# Mutating a nanobody against 6-oxocamphor hydrolase

Target, a bacterial 6-oxocamphor hydrolase (possibly one domain of it): MTLCTDDVVFQDGHFSLGFVPGDGQLVTLQELIGAKRAAHMVYTGENIDAKTALAWGMINEVVAKDKLMARALELAEKIMKQTRATRCMTHHLLTRDWKRRLINDFQFHITQEGFASLIDRPQHDLNKLREKWEEE

Starting nanobody (VHH): QLQLVESGGGLVQAGGSMRLSCAASGTEPIFSMGWHRQAPGKQRELVARIGPRQITYDDSVKGRFTISRDNTKNTVYLQMNSLKVEDTAVYYCAAETPLDPGGFVFRRYWGQGTQVTVSS

Here is the predicted structure of the unmutated complex.
């Protein structure tokens, strides 16, 4: 469960910085908000404010800054009315499907980031050498 | 904590120029800075934003406005040329500071705003 204040924004800046977003965040982002909204955030690098994140299902509640901790504790106390075993095993079930997807795909995401970086490096180095030779 | 202080607003004739400044004070690292504006009866909208490798302008200001940043002073500037009556608004400085090590969640800070009025 995720609470945030209204002064929080969300952004994926990898593509805008010239990097592949290969940290696995695309698996979880697509799960939470769907492929089209995820593609929009990634390709445009736009900031998504807390109100929009709530409407898209990225977060559970927007809470006033002075009430954030009180609301978080209220929810925690509600959950803690159950035994530790019930809380832990319920958490295992709630997280199993997306954790399985992440484990299955994470290595592929990292290889795509790594491959793009390796492909881009030699051309960058060659361009630098060309520039140096032309100055001489 | 981060505080933003705008300066440079005021009254200007249509076709004129104006430069806004916004100084950030605090110890938090700043990822991006920008300007938003709110005209009477409208929602606050992005005017320009400057990040580490990307500058974004609203289409209505491209070619007329220029955003720049002095990282040594944590200050962002908005040079506004060829001003139109439609540019009349309260201009707000914004800065985004990262909350996570991956750079996905940011806290946005706002300035108090400065009035820009363009008379015909």
């Amino acid at each position: 469960m995720t609470l945030c204040t209204d002064d929080v924004v969300f952004q994926d800046g990898h593509f805008s910085l010239g990097f592949v977003p290969g940290d696995g965040q695309l698996v979880t982002l697509q799960e939470l908000i769907g492929a089209k909204r995820a593609a929009h955030m990634v390709y445009t690098g736009e900031n998504i404010d807390a109100k929009t994140a709530l409407a898209w299902g990225m977060i559970n509640e927007v809470v006033a800054k002075d009430k954030l901790m009180a609301r978080a504790l209220e929810l925690a106390e509600k959950i803690m009315k159950q035994t530790r075993a019930t809380r832990c095993m319920t958490h295992h079930l709630l997280t199993r499907d997306w954790k399985r997807r992440l484990i299955n795909d994470f290595q592929f995401h990292i290889t795509q980031e790594g491959f793009a970086s390796l492909i881009d490096r030699p051309q960058h180095d060659l361009n630098k050498l060309r520039e140096k030779w032309e100055e001489e | 904590q981060l505080q933003l202080v705008e300066s440079g607003g005021g009254l200007v004739q249509a076709g004129g120029s104006m430069r806004l400044s916004c100084a950030a004070s605090g110890t938090e690292p700043i990822f991006s800075m920008g300007w938003h504006r709110q005209a009477p009866g409208k929602q606050r909208e992005l005017v320009a934003r400057i990040g580490p490798r990307q500058i974004t302008y609203d289409d209505s200001v491209k070619g007329r406005f220029t955003i720049s940043r002095d990282n040594t002073k944590n200050t962002v500037y908005l040079q506004m040329n060829s001003l139109k009556v439609e540019d009349t608004a309260v201009y707000y400085c914004a800065a985004e500071t990262p909350l996570d090590p991956g750079g996905f969640v940011f806290r946005r800070y706002w300035g108090q705003g400065t009035q820009v009025t363009v008379s015909s």

Residues were numbered sequentially along each chain, not by an antibody scheme. No binding measurements underlie this work; every structure and outcome was a prediction.

The site centered on a short target strand, Val8 to Phe10, and its flanking loops. The nanobody's CDR3 ran alongside, with Phe104, Phe106 and Arg108 making backbone hydrogen bonds to target Gln11, Val9 and Asp7, respectively. CDR2 met a nearby target helix at Ser16 and Leu17. Each mutant was built on and compared with the template, meaning the best design so far.

## 1. E96L

Glu96, in the binder's CDR3, only grazed target Val9 and Asn47. The calculation had no clear preference for leucine there, and the template stayed. Leu96 did rest against target Val9, but that hydrophobic contact apparently added little by itself.

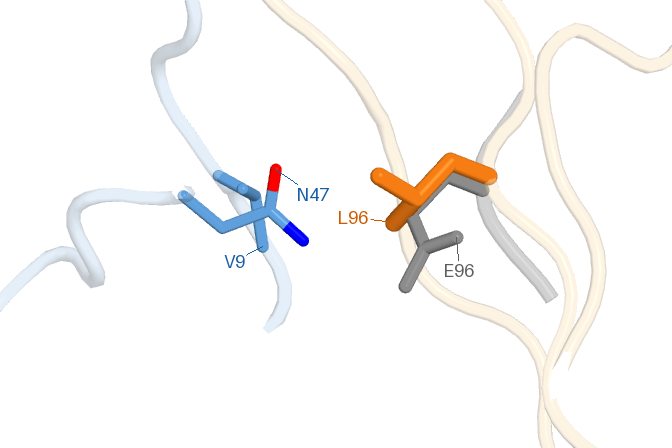
E96L beside target Val9 and Asn47, with the old side chain gray, the new one orange and target residues blue. Each close-up shows one of several predicted models, with close polar atoms joined by dashes; the discussion ignores those that don't recur across predictions.

## 2. V105M

Methionine replaced binder Val105, which lay against target Phe10. The mutant was neither favored nor disfavored and was not kept. Met105 held the same contact, while binder Gln54 gained a hydrogen bond to the target's Thr44 backbone and binder Leu99 reached target Val8. These extra contacts brought no evident advantage.

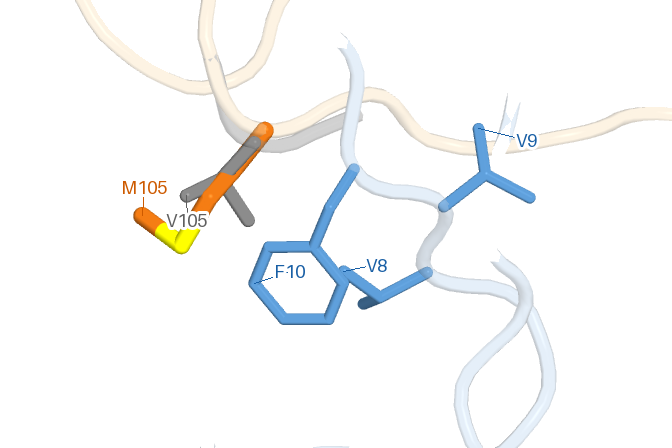
V105M with target Val8, Val9 and Phe10.

## 3. F104Y and R108K

Binder Phe104 sat among target Phe10, Gln11, Asp12 and Met41, while binder Arg108 paired with the target's Asp7 backbone and touched Val9. The calculation disfavored the double mutant. No reliable binding pose emerged, so contacts could not explain the result or show which of these conservative mutations was responsible.

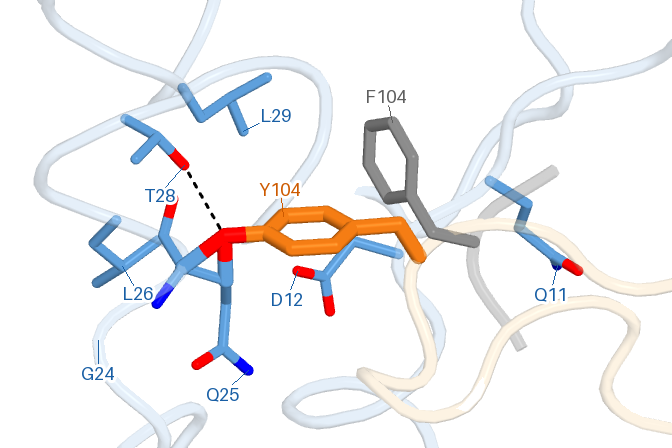
F104Y near target Gln11, Asp12, Gln25 and Leu29.

## 4. G103Y

Gly103 in CDR3 had no side chain and only brushed target Gln11. Tyrosine was favored by the calculation, and this mutant became the template.

Tyr103 lay against target Gly13 and Leu17 and made a backbone hydrogen bond with Gly13. Binder Gly102 gained a bond to target His14, and binder Phe31 and Arg49 reached target Leu17 and Asn47, respectively. Binder Phe104 left target Asp12. The ring probably covered exposed helix surface, and replacing a flexible glycine may also have steadied the loop.

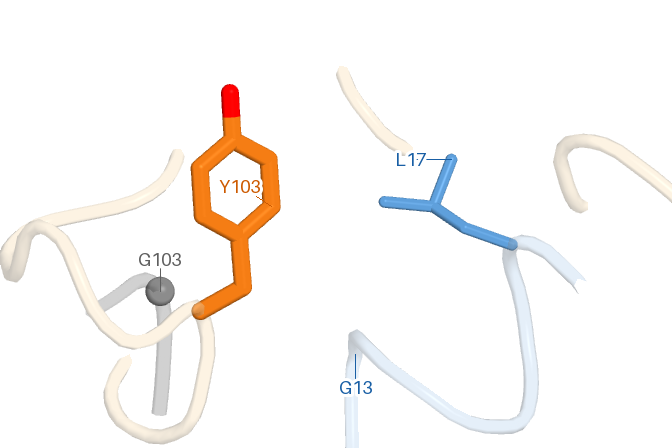
G103Y with target Gly13 and Leu17.

## 5. F104Y

In the new template, binder Phe104 nestled among target Phe10, Gln11, Leu29, Met41 and Met58. Adding a hydroxyl to its ring was disfavored. Tyr104 kept the backbone bond to target Gln11, but its side chain now met target Asp12, His14 and Gln25, hydrogen bonding to Asp23 and Gln25. The largely hydrophobic pocket likely accommodated the hydroxyl poorly, and the new polar contacts did not seem to repay leaving it.

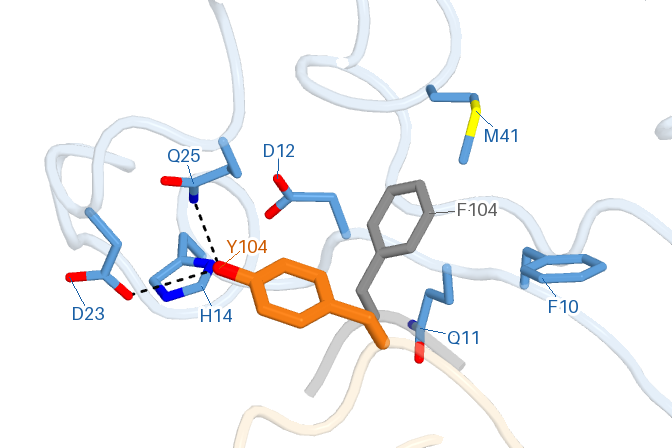
F104Y among target Phe10, Gln11, Asp12, His14, Asp23, Gln25 and Met41.

## 6. E96L and V105M

Two earlier mutations were combined, at binder Glu96, which skimmed target Val9 and Asn47, and binder Val105, which touched target Phe10. On this template the pair was disfavored.

Leu96 and Met105 contacted target Val9 and Phe10, and binder Leu99 reached target Val8. However, binder Tyr103 lost its hold on target Gly13, and binder Gly102 its bond to target His14. Packing along the strand may have come at the expense of the loop's fit against the helix.

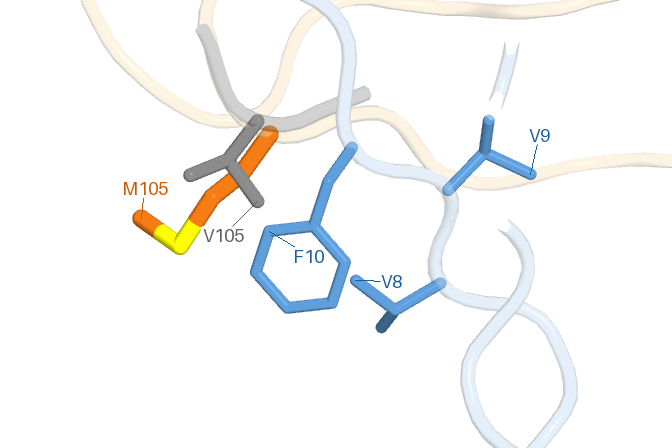
V105M beside target Val8, Val9 and Phe10.

## 7. S32E and E96L

Ser32 in CDR1 made only marginal contact with target Gln11, as did binder Glu96 with target Val9 and Asn47. The calculation favored this mutant, and both mutations joined G103Y in the template.

Glu32 hydrogen bonded to target Gln11 and Asn47, and Leu96 settled on target Val9. Binder Phe31 and Arg49 gave up packing against target Gln11 and Asn47, respectively. Since E96L alone had been neutral, glutamate's longer reach was a plausible source of the gain, although S32E was not tested alone.

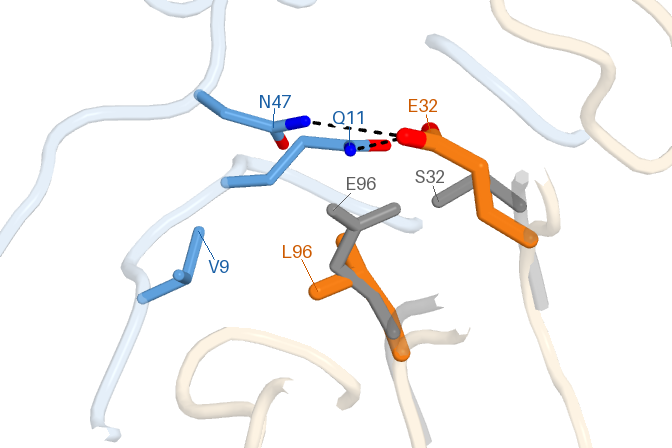
E96L and S32E with target Val9, Gln11 and Asn47.

## 8. Y103N

Binder Tyr103, which covered target Gly13 and Leu17 and bonded to the Gly13 backbone, became asparagine. This was strongly disfavored. Asn103 found no stable contact, and binder Phe31, Arg53 and Gly102 lost their respective contacts with target Leu17, Gly18 and His14. Simply avoiding glycine was evidently not enough; the large ring seemed to support the surrounding interface.

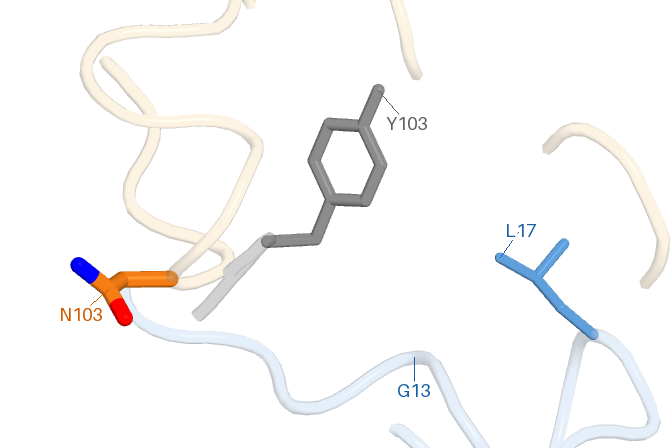
Y103N with target Gly13 and Leu17.

## 9. E32T

Threonine replaced binder Glu32, the hydrogen bond partner of target Gln11 and Asn47. The calculation disfavored it by a wide margin. Thr32 made no lasting contact, binder Arg49 lost its bond to the target's Gly45 backbone, and packing on target Leu17 and Gly18 thinned. Like serine, threonine was probably too short to span the gap. This single mutation supported a role for Glu32 itself.

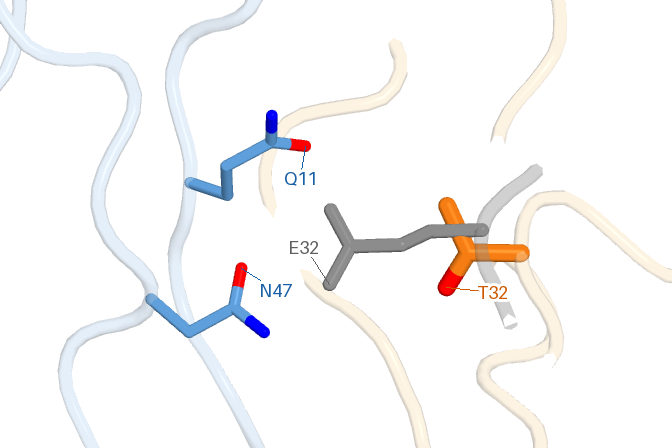
E32T with target Gln11 and Asn47.

## 10. F31P and R49H

Binder Phe31 leaned on target Gly13 and Leu17, and binder Arg49 bonded to the target's Gly45 backbone. Mutating both was heavily disfavored, and the nanobody could not be placed with confidence. Proline may have distorted CDR1, or histidine may have lacked the reach, but no dependable contacts distinguished these ideas.

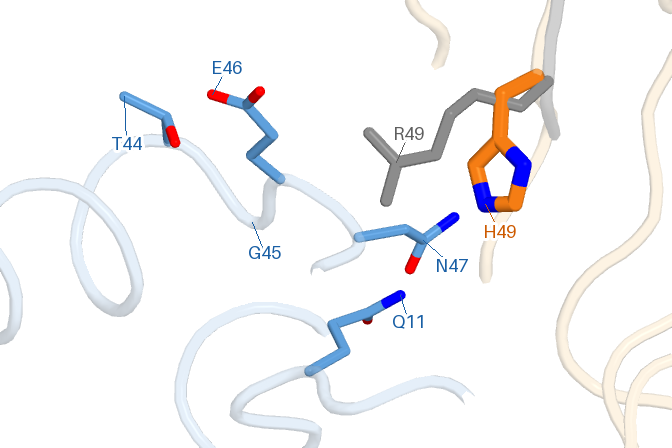
R49H, laid onto the template's pose, near target Thr44, Gly45, Glu46 and Asn47.

## 11. Q54H and F106W

Gln54 in CDR2 bonded to the target's Thr44 backbone. Binder Phe106 paired with the target strand at Val9 and lay over Val9 and Gln11. The calculation strongly disfavored the mutant and gave no trustworthy pose. Crowding by the larger tryptophan was conceivable, as was loss of the glutamine's bond, but the cause stayed unresolved.

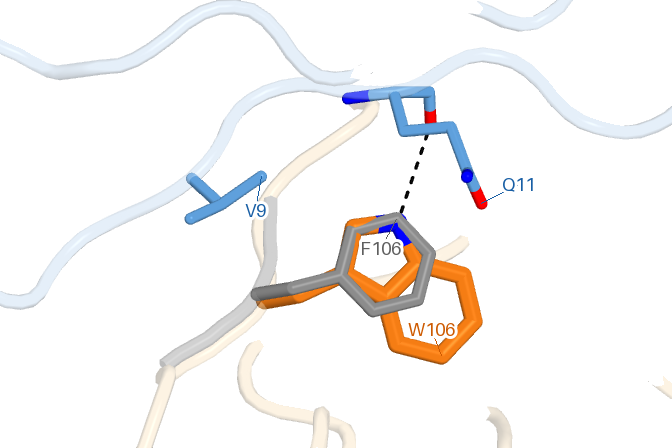
F106W with target Val9 and Gln11.

## 12. R53S and L96F

Binder Arg53 bonded to the target's Leu17 backbone and stretched over Leu17 and Gly18, while binder Leu96 touched target Val9. This pair of mutations proved sharply disfavored.

Ser53 still touched target Leu17 but bonded to the Ser16 backbone, and Phe96 contacted target Val9 and Asn47. Meanwhile, binder Gly102 and Tyr103 lost their bonds to the helix, and binder Phe31 left target Leu17. Those losses probably outweighed the gains, though neither mutation could be singled out.

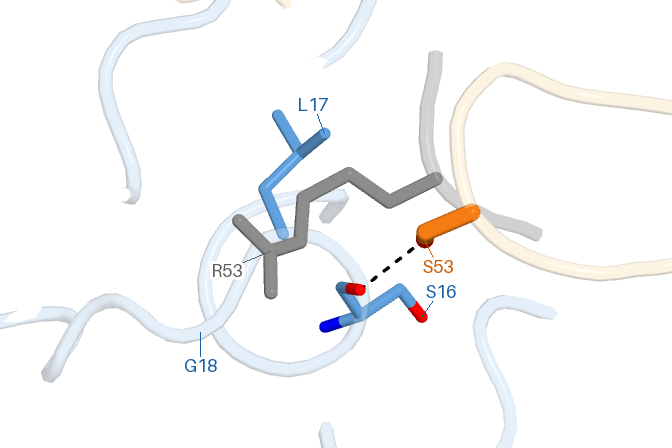
R53S with target Ser16, Leu17 and Gly18.

## 13. F31L and R108W

Binder Phe31 contacted target Gly13 and Leu17, and binder Arg108 met the target's Asp7 backbone and Val9. The mutant was strongly disfavored by the calculation. Its placement was too uncertain to tell whether the smaller side chain at the helix or the bulky ring at the strand was to blame.

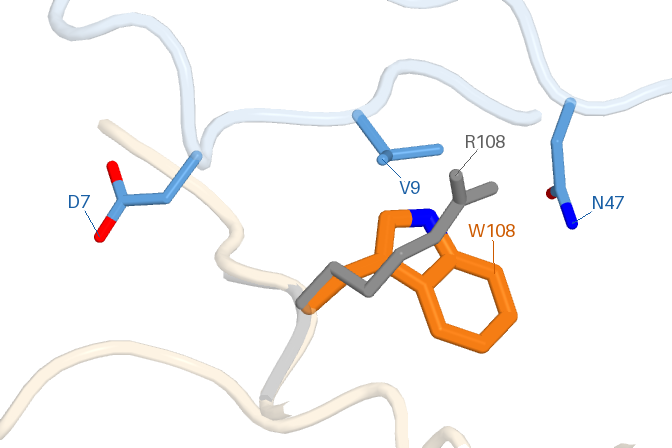
R108W, laid onto the template's pose, with target Asp7, Val9 and Asn47.

## 14. E32S and L96D

Binder Glu32, bonded to target Gln11 and Asn47, reverted to serine, and binder Leu96, on target Val9, became aspartate. The calculation heavily disfavored the combination.

Ser32 had no persistent partner, although Asp96 still touched target Val9. Binder Arg53 and Gly102 lost contact with target Gly18 and His14, respectively. Removing the glutamate's bonds and placing a charge against a hydrophobic side chain could both have contributed.

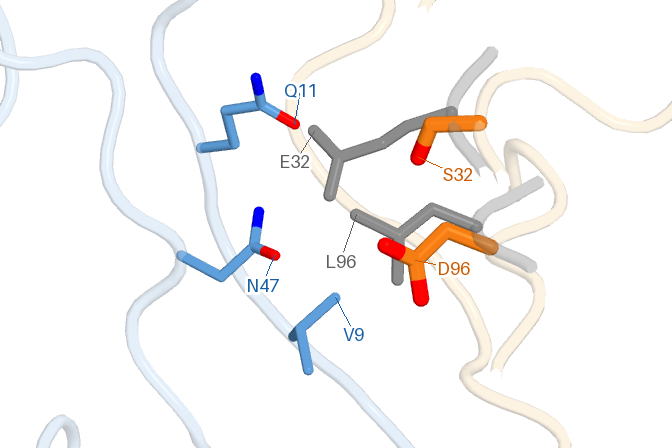
L96D and E32S with target Val9, Gln11 and Asn47.

## 15. R107E and R108H

Binder Arg107 formed a salt bridge with target Asp7 but also lay near the positive target Lys65. Its neighbor Arg108 contacted the target's Asp7 backbone and Val9. Replacing both arginines was strongly disfavored.

Glu107 reversed the electrostatics, pairing with target Lys65 while facing the like charge of Asp7. His108 preserved the earlier contacts. This suggested that target Asp7 was the more valuable charge partner, although a cost from histidine could not be excluded.

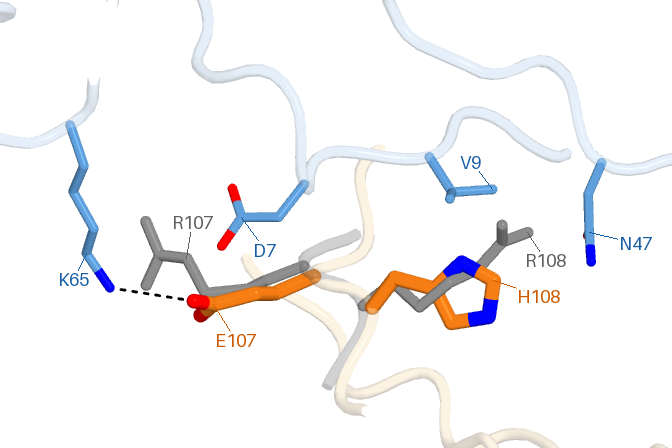
R108H and R107E with target Asp7, Val9, Asn47 and Lys65.

## 16. R49L

Arg49 in CDR2, which hydrogen bonded to the target's Gly45 backbone, was mutated alone. Leucine was disfavored by a large margin. Leu49 merely grazed target Asn47, and its side chain could not donate a hydrogen bond. Reaching this target loop probably called for a long, polar residue.

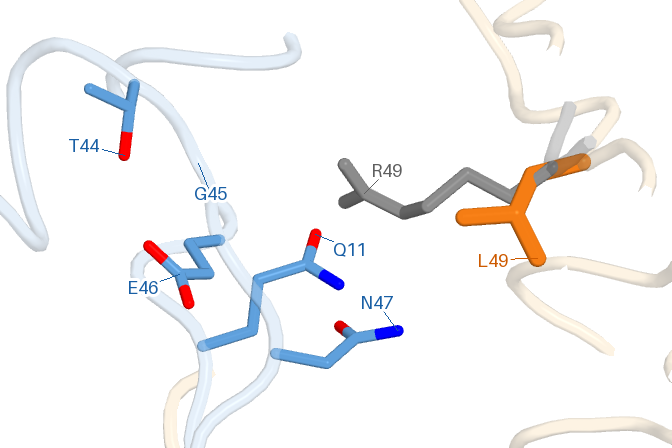
R49L near target Gln11, Thr44, Gly45, Glu46 and Asn47.

## 17. R53I and R107Q

Binder Arg53 engaged target Leu17 and Gly18, and binder Arg107 supplied the salt bridge to target Asp7. The calculation disfavored the uncharged replacements.

Ile53 touched target Leu17 without bonding to its backbone, and Gln107 offered target Asp7 a hydrogen bond in place of the salt bridge. Binder Phe31 left target Leu17, and binder Gly102 and Tyr103 lost their bonds to the helix. A poorer fit at either mutated site might have explained the decline.

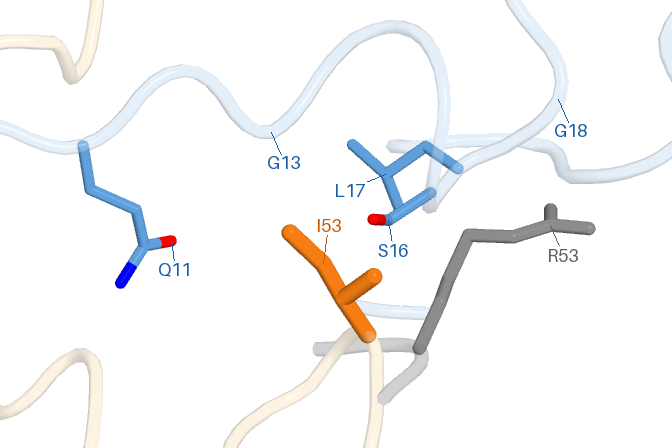
R53I with target Gly13, Ser16, Leu17 and Gly18.

## 18. P52R and F106A

Binder Pro52 rested on target Leu17, and binder Phe106 covered target Val9 and Gln11. The mutant was strongly disfavored, with no convincing pose from which to read contacts. Losing proline's rigidity and removing the aromatic ring were both possible causes.

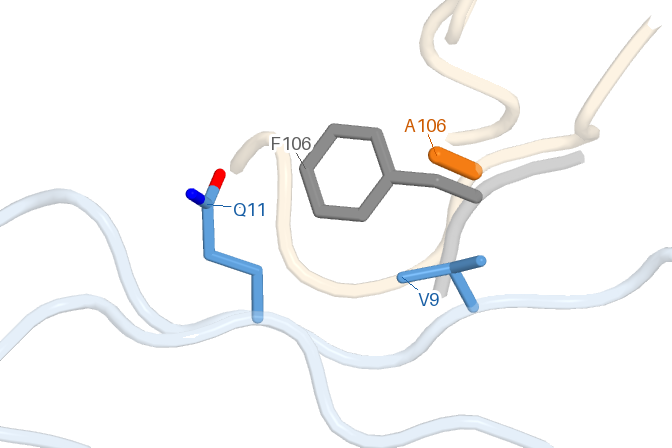
F106A with target Val9 and Gln11.

## The resulting design

Mutant 7 was the best overall, carrying S32E, E96L and G103Y. The calculation strongly favored it over the starting nanobody, although confidence in its predicted interface was only moderate.

Final nanobody: QLQLVESGGGLVQAGGSMRLSCAASGTEPIFEMGWHRQAPGKQRELVARIGPRQITYDDSVKGRFTISRDNTKNTVYLQMNSLKVEDTAVYYCAALTPLDPGYFVFRRYWGQGTQVTVSS

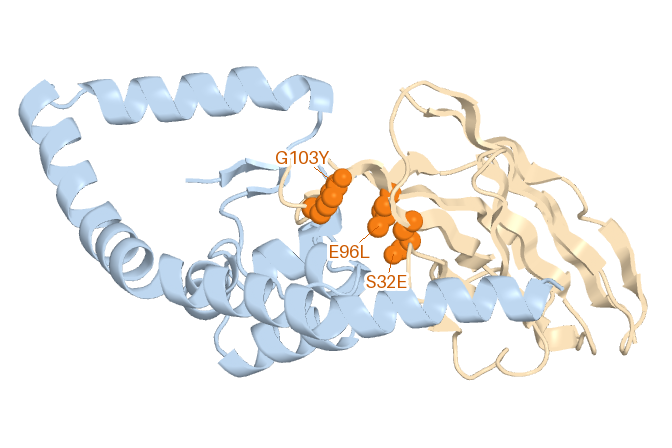
The whole final complex, with the target pale blue, the binder pale orange and the S32E, E96L and G103Y side chains as orange spheres.

## What the predictions favored against this target

The predictions favored a CDR3 that paired its backbone with the target from Asp7 to Gln11, through binder positions 104, 106 and 108. Phenylalanine at 104 suited the pocket lined by target Phe10, Leu29, Met41 and Met58, where even tyrosine was disfavored. Binder Leu96, Val105 and Phe106 gave hydrophobic cover to target Val9 and Phe10, though leucine alone had brought no clear gain. A positive residue at binder 107 appeared to suit target Asp7, on the evidence of double mutants only.

At the target helix, the preferred arrangement put an aromatic tyrosine at binder 103 over target Gly13 and Leu17, with binder Phe31, Pro52 and Arg53 gathered around the same leucine. At the target's loops, long polar side chains were favored: binder Glu32 for target Gln11 and Asn47, and binder Arg49 for the target's Gly45 backbone.

The clearest things to avoid were shorter side chains at binder 32, 49 and 103, and a hydroxyl on the ring at 104. Mutations at binder 31, 52, 53, 54, 106, 107 and 108 were tested only in pairs, all disfavored, so their individual requirements remained uncertain. New contacts did not by themselves improve predicted binding, and every mutant seen to loosen the hold of binder Gly102 or Tyr103 on the target helix was disfavored.